The target is a DUF5818 domain-containing protein from Sphingosinicella.

Target sequence: MARRVTDTGLLLRSETGLVLRRDDGGTWQLDAPRSAEALVGRRVRITAWRTGFDRLSVADVTPG

Starting nanobody binder, numbered sequentially along the chain like the target: QVQLVESGGGLVQAGGSLRLSCAASGSIPGVVDEGWYRQAPGKQRELVATISSNGRTDYADSVKGRFTISRDNAKNTVYLQMNSLKPEDTAVYYCRHWILDGVTIFQYWGQGTQVTVSS

The predicted pose of the binder on its target:
Amino acid sequence: MARRVTDTGLLLRSETGLVLRRDDGGTWQLDAPRSAEALVGRRVRITAWRTGFDRLSVADVTPG
Amino acid sequence: QVQLVESGGGLVQAGGSLRLSCAASGSIPGVVDEGWYRQAPGKQRELVATISSNGRTDYADSVKGRFTISRDNAKNTVYLQMNSLKPEDTAVYYCRHWILDGVTIFQYWGQGTQVTVSS
């Protein structure tokens, strides 16, 4: 099973989808719900499953 | 504009070492992550190592303990020290930078440097 991840950071757009610039440093490439597009440019908290070295499948994205 | 130039590749015997360099031209505001990828003939490009702006590093399992990524901010250069090289490390090695501009993150790739490890 993929590992569960909860993380925070700045939600950004890239050529290939959404990215989280982590508060702890580094980035996650996100497979996220379409609704998350509305939060680009804002700080968010995510709950996700790790699906690759730097990739998450996002279950939930909330401001904050 | 950002241009990335890899160097340091070459032919080396198994068990040997190489140090790859990825030099960035000009100032690079907004670097978030930098990394090394490799692509062997007939295979997909794979991630080798990453280094974040705060210095956190991560490695693919196949290279842990043998490869070390590092950065010299004064030279705008990222390095990959490759020790205990094996024939399966043979590939074209690419550096990649993630650059933040506004709310968009851009990726930039170098042209690659060939590493060939002979038995």

All structures and binding outcomes here are predictions from computer models, not measurements.

## Mutant 1

Q: Is the starting binder improved by D33E in CDR1?

A: It appears not; predicted binding stays about the same. The binder's D33 rests against target G26 and T27 and hydrogen-bonds to T27, including its backbone. Glutamate keeps the charge and adds a carbon, but this mutant cannot be placed reliably on the target, so its contacts are unknown. The starting design remains the baseline.

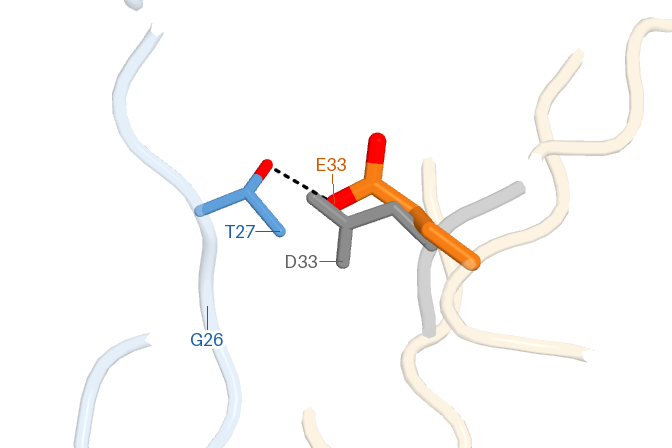
Binder replacement D33E near target G26 and T27, with the old side chain gray, the new one orange and target residues blue. In every panel, a dashed line is a polar contact in that particular model; the discussion ignores those that don't recur across predictions.

## Mutant 2

Q: Do S52A and S53D, both in CDR2, make the binder stick better?

A: Yes, predicted binding improves. Binder A52 sits against target G25, as the serine did. Binder S53 only grazes target R21, whereas D53 forms a salt bridge with it. That charge pair is the likeliest source of the gain, though the two replacements are not separated here. Both enter the baseline.

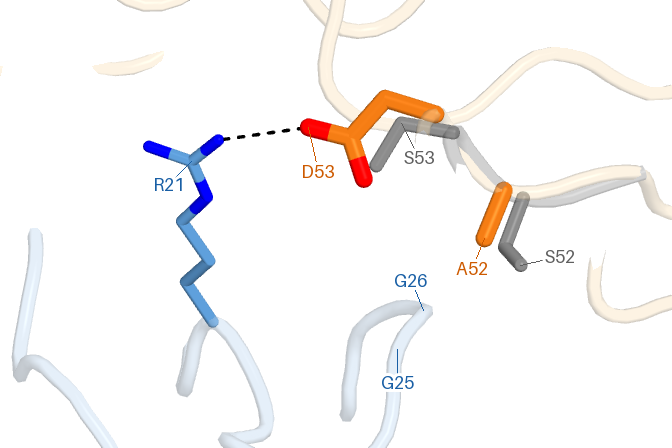
Binder replacements S52A and S53D with target R21, G25 and G26.

## Mutant 3

Q: Is D33G harmful or helpful to the complex?

A: Harmful, by prediction. The binder's D33 touches and hydrogen-bonds to target T27, which lies in a strand. Glycine has no side chain to do this and may also loosen CDR1. The mutant's position on the target is uncertain, so this explanation rests on what is removed. D33 stays.

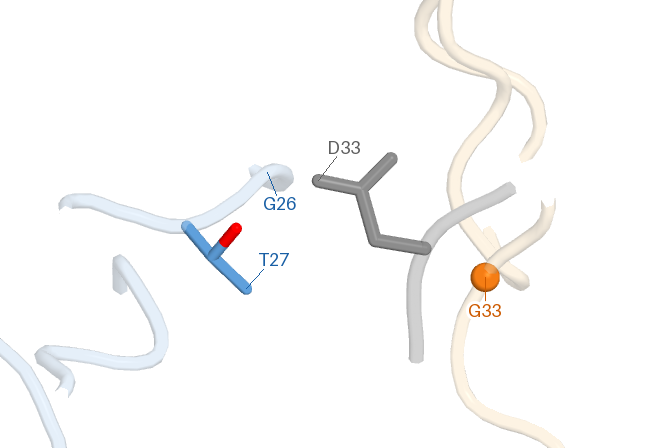
Binder replacement D33G with target G26 and T27.

## Mutant 4

Q: Will the target be bound less tightly after R56S in CDR2 and R96Y in CDR3?

A: Yes, less tightly in the model. Binder R56 lies near the like charge of target R22, while S56 just brushes target D24. Neither arginine nor tyrosine at binder position 96 makes a lasting target contact. Removing a repulsion might be expected to help, so the contacts do not explain the loss, and either replacement could be responsible. Neither is kept.

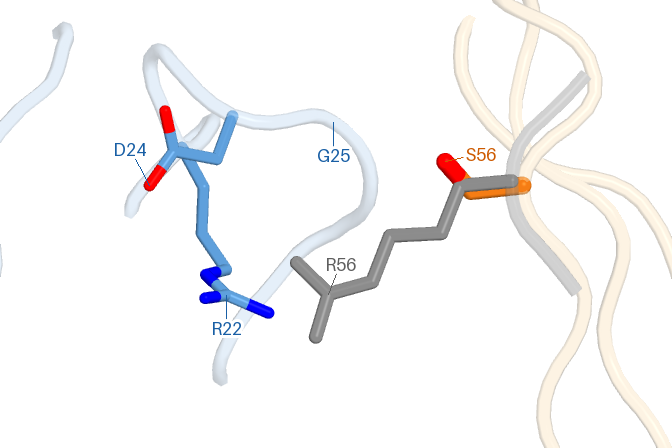
Binder replacement R56S with target R22, D24 and G25.

## Mutant 5

Q: If D33S and D53G were made, would binding suffer?

A: Yes, predicted binding would suffer badly. In the baseline, binder D33 hydrogen-bonds to target T27 and binder D53 pairs with target R21. Serine is shorter and uncharged, and glycine has no side chain. No dependable arrangement of the complex emerges, but losing two polar anchors at once plausibly accounts for the large drop. Both aspartates stay.

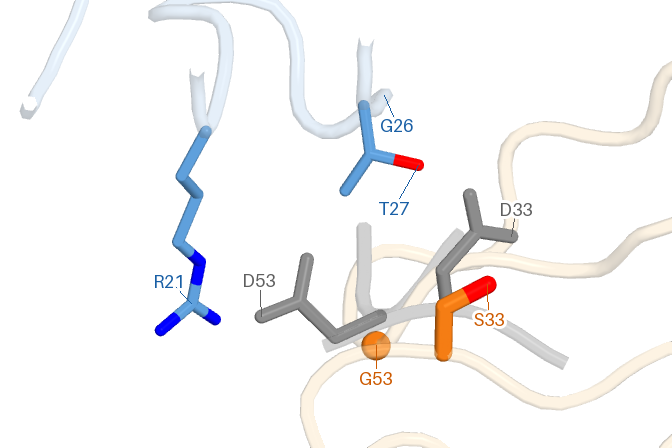
Binder replacements D33S and D53G with target R21, G26 and T27.

## Mutant 6

Q: Could D53P boost the binder's affinity?

A: No, it is predicted to reduce binding. The binder's salt bridge to target R21 gives way to a glancing contact from proline, which is uncharged and constrains the backbone. Binder R56 gains a salt bridge to target D24, and binder W98 meets target T27, but these apparently do not compensate. With only position 53 changed, this supports a role for the aspartate, which is retained.

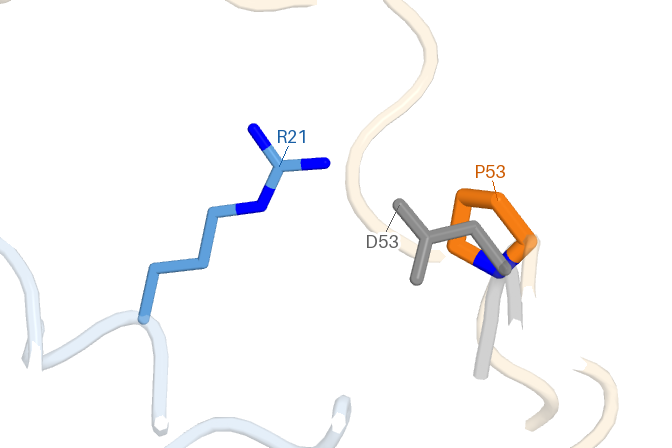
Binder replacement D53P with target R21.

## Mutant 7

Q: Is this binder improved by V32I in CDR1 together with D53S?

A: It appears not; predicted binding worsens. Binder I32 leans on target R21, as valine did, while binder S53 offers R21 a hydrogen bond in place of the salt bridge. Binder D33 also loses a hydrogen bond to target T27, although binder R56 now pairs with target D24 and binder W98 touches T27. The missing charge is a reasonable suspect, but the bulkier isoleucine may contribute. The baseline is unchanged.

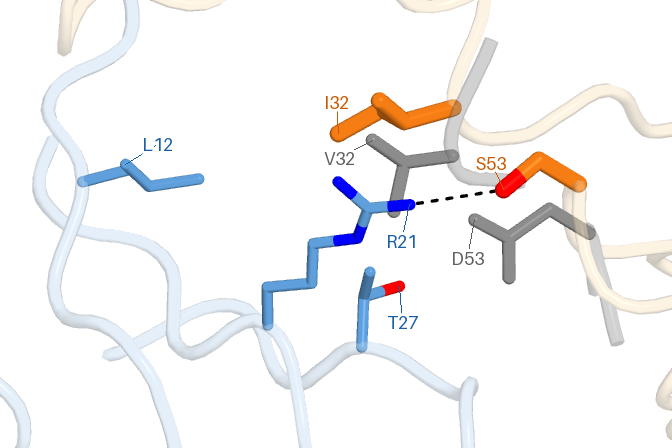
Binder replacements V32I and D53S with target L12, R21 and T27.

## Mutant 8

Q: Does Q107K in CDR3 make the binder stick better?

A: No, predicted binding stays roughly where it was. Binder Q107 skims E15 in a target loop, while K107 hydrogen-bonds to the neighboring T16 and forms no salt bridge with E15. Binder D33 and R56 add contacts with target G26 and G25, respectively. A hydrogen bond from a flexible lysine may gain little over one to water. Q107 stays.

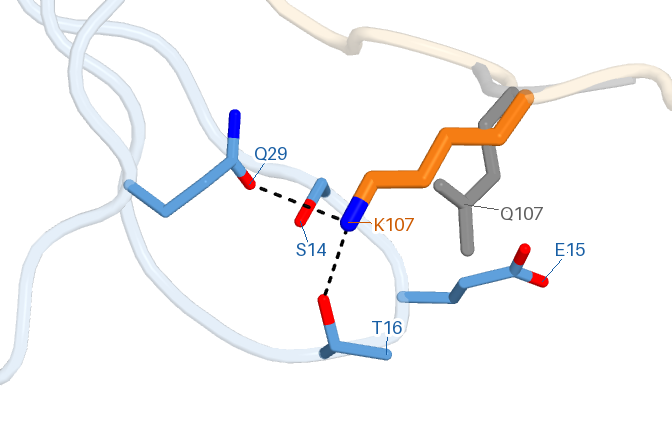
Binder replacement Q107K with target S14, E15, T16 and Q29.

## Mutant 9

Q: Is V32T harmful or helpful to the complex?

A: The prediction is that it is harmful. Both residues at binder position 32 lie against target R21, but threonine swaps a methyl for a hydroxyl, which may suit the hydrocarbon stem of arginine less well. Binder D58 also loses its contact with target F53, while binder D33 and R56 settle against target G26 and G25. V32 is retained.

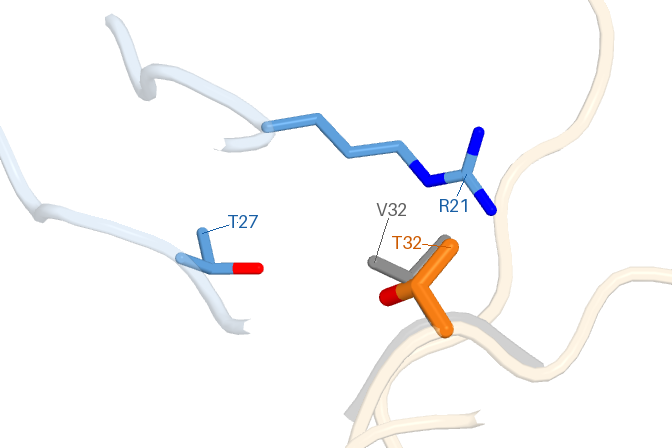
Binder replacement V32T with target R21 and T27.

## Mutant 10

Q: Will the target be bound less tightly after N54K in CDR2?

A: Yes, the computed binding is weaker. Binder N54 hydrogen-bonds to the backbone of target D24. Lysine is probably too long to reproduce that geometry, and it brings positive charge toward a region containing target R21 and R22. The mutant's placement is too uncertain to confirm either idea. N54 stays.

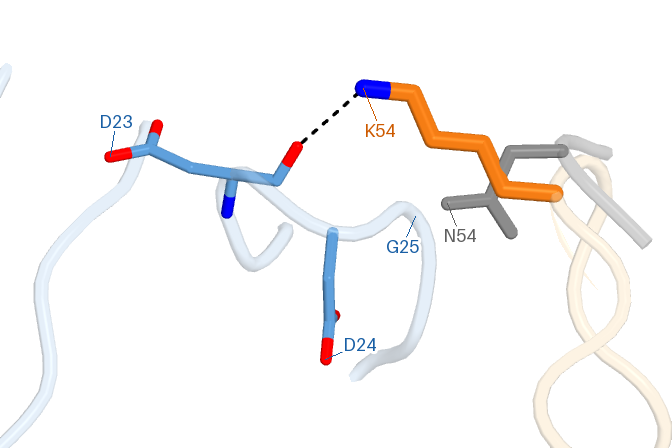
Binder replacement N54K with target D23, D24 and G25.

## Mutant 11

Q: If D33E were made in the present baseline, which carries A52 and D53, would binding suffer?

A: No, predicted binding would actually improve. Binder E33 preserves the aspartate's hydrogen bonds and packing with target T27, and it also reaches target G26. The same replacement was neutral in the starting design, so the CDR2 changes may hold the binder where the extra length is useful. E33 joins the baseline.

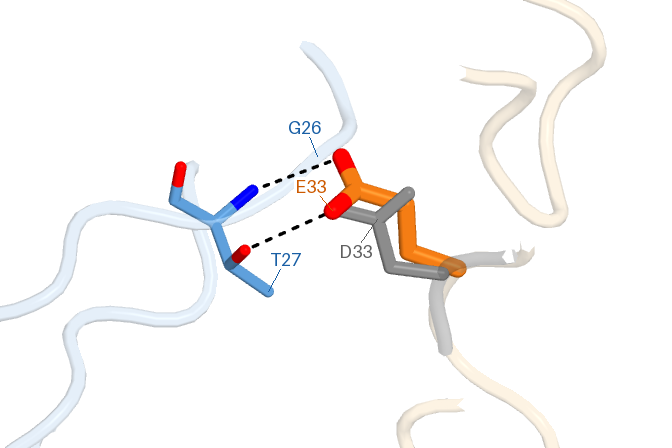
Binder replacement D33E with target G26 and T27.

## Mutant 12

Q: Could W98L and I105V, both in CDR3, boost affinity?

A: No, predicted binding stays about level. Binder W98 lies against target V19 and Q29, whereas L98 meets target T27. Binder V105 keeps the contact with target L12 and the backbone hydrogen bond to target R13, but lacks isoleucine's reach to target S14 and V19. Binder E33 also parts from target G26. The contacts do not explain why these losses cost so little. Neither replacement is carried forward.

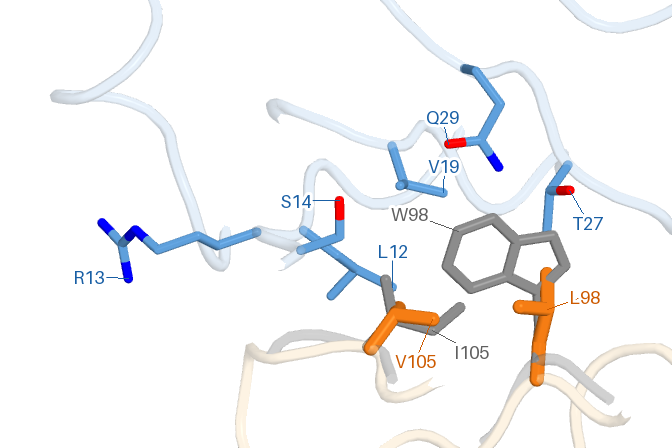
Binder replacements W98L and I105V with target L12, R13, S14, V19, T27 and Q29.

## Mutant 13

Q: Is this binder improved by D53E and R56N?

A: It appears not; modelled binding worsens. Binder E53 keeps the salt bridge to target R21. Binder N56 removes the like charge near target R22 and hydrogen-bonds to the backbone of target D24. These contacts look favorable and leave the loss unexplained. Glutamate may fit less well, or R56 may be useful despite its neighbor, since it can pair with D24 in some mutants. Both baseline residues stay.

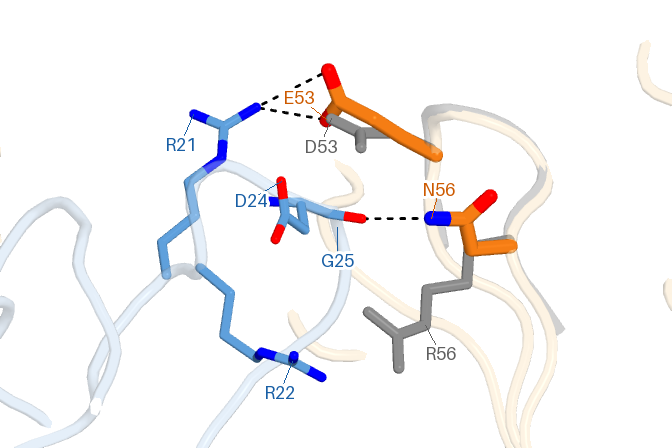
Binder replacements D53E and R56N with target R21, R22, D24 and G25.

## Mutant 14

Q: Does R96Y on its own make the binder stick better?

A: No, it makes predicted binding worse. Binder R96 now lightly touches target D54, while tyrosine finds no consistent partner. Binder E33 loses target G26 and binder I105 loses target S14, though binder T50 gains target F53. The arginine may supply a weak charge attraction or support the shape of CDR3. This replacement could also account for some of the loss in mutant 4. R96 stays.

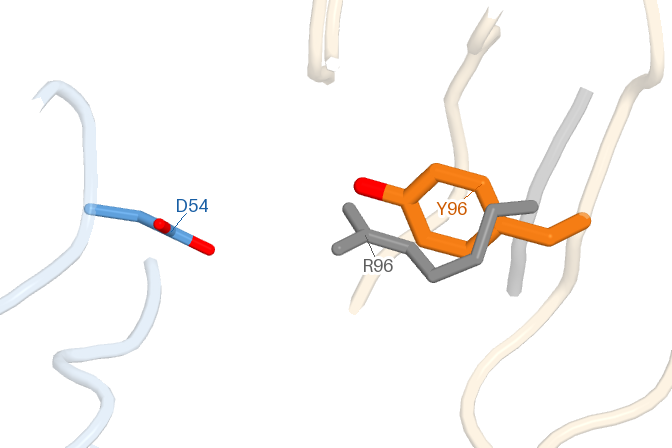
Binder replacement R96Y with target D54.

## Mutant 15

Q: Is Q107F harmful or helpful to the complex?

A: Helpful, and by a large predicted margin. Binder Q107 hardly reaches target T16, whereas F107 lies across the loop formed by target S14, E15 and T16. Even polar residues offer backbone and carbon surfaces that a flat ring can cover, which probably explains the gain. Binder W98 trades contact with target Q29 for a hydrogen bond to target T27, and binder I105 leaves S14. F107 enters the baseline.

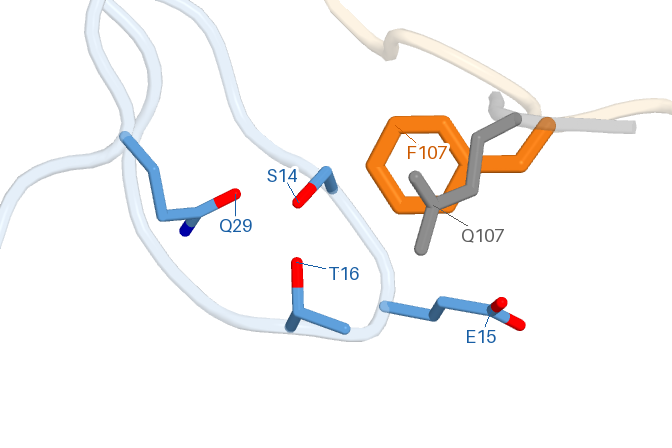
Binder replacement Q107F with target S14, E15, T16 and Q29.

## Mutant 16

Q: Will the target be bound less tightly after I105V alone?

A: Yes, less tightly by prediction. Binder V105 still touches target L12 and bonds to the backbone of target R13, but with one carbon fewer it misses target V19. Binder F107 also loses target T16. Isoleucine seems to fill this hydrophobic patch better and may help seat the ring. The neutral result in mutant 12 came with W98L and without F107, and either difference could matter. I105 stays.

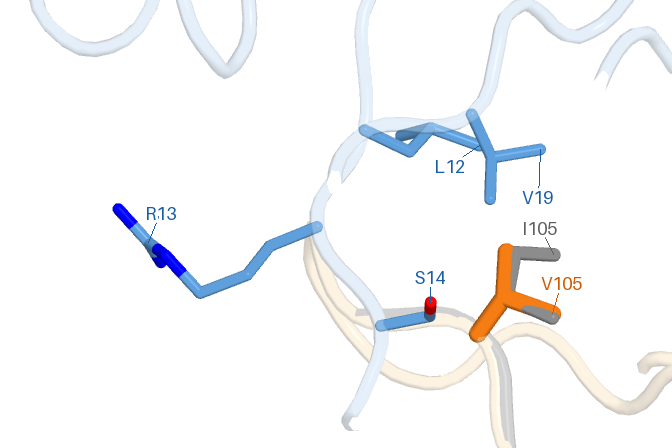
Binder replacement I105V with target L12, R13, S14 and V19.

## Mutant 17

Q: If F107L were made, would binding suffer?

A: Yes, predicted binding would fall sharply. Binder F107 spans target S14, E15 and T16, while leucine touches only E15. Binder I105 regains S14, but binder W98 loses its hydrogen bond to target T27, and A60 in the binder's framework loses target F53. Hydrophobicity alone seems insufficient here; the ring's breadth and flatness probably matter. F107 stays.

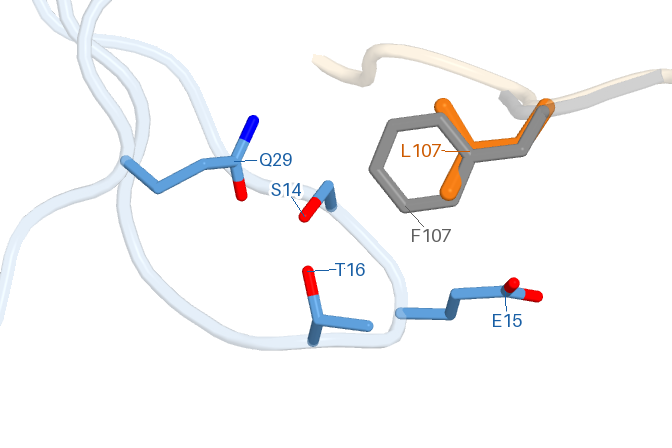
Binder replacement F107L with target S14, E15, T16 and Q29.

## The resulting design

The best design is mutant 15, carrying D33E, S52A, S53D and Q107F. Its interface is modelled with confidence, and its predicted binding is far better than that of the starting binder.

Final sequence: QVQLVESGGGLVQAGGSLRLSCAASGSIPGVVEEGWYRQAPGKQRELVATIADNGRTDYADSVKGRFTISRDNAKNTVYLQMNSLKPEDTAVYYCRHWILDGVTIFFYWGQGTQVTVSS

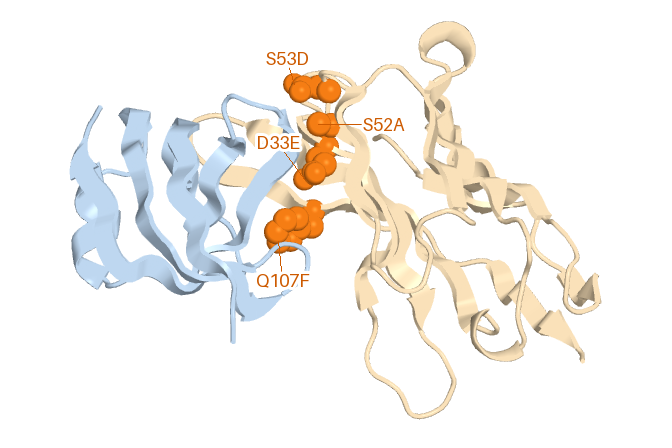
The whole final complex, with the target pale blue, the binder pale orange and side chains that differ from the start as orange spheres.

## What the predictions favor

In CDR3, the predictions favor a broad aromatic ring at binder position 107, covering the target's S14 to T16 loop; glutamine, lysine and leucine all fall short of phenylalanine. Alongside it, binder I105 is preferred to valine against target L12 and V19. Binder V103 and I105 form backbone hydrogen bonds with target R13, and binder L100 adds contact with L12.

In CDR1 and CDR2, they favor acidic side chains at two binder positions: glutamate at 33 for target G26 and T27, and aspartate at 53 for target R21. Nonpolar binder V32 also rests on R21, small binder A52 fits against target G25, and binder N54 bonds to the backbone of target D24. Binder L47, D58 and A60 meet target F53, though their preferences are untested.

The predictions argue against removing either acid, or putting threonine at binder position 32, lysine at 54 or tyrosine at 96. They also give no support for removing binder R56 merely because it lies near target R22: both mutants that replace it fare worse, although each carries a second replacement.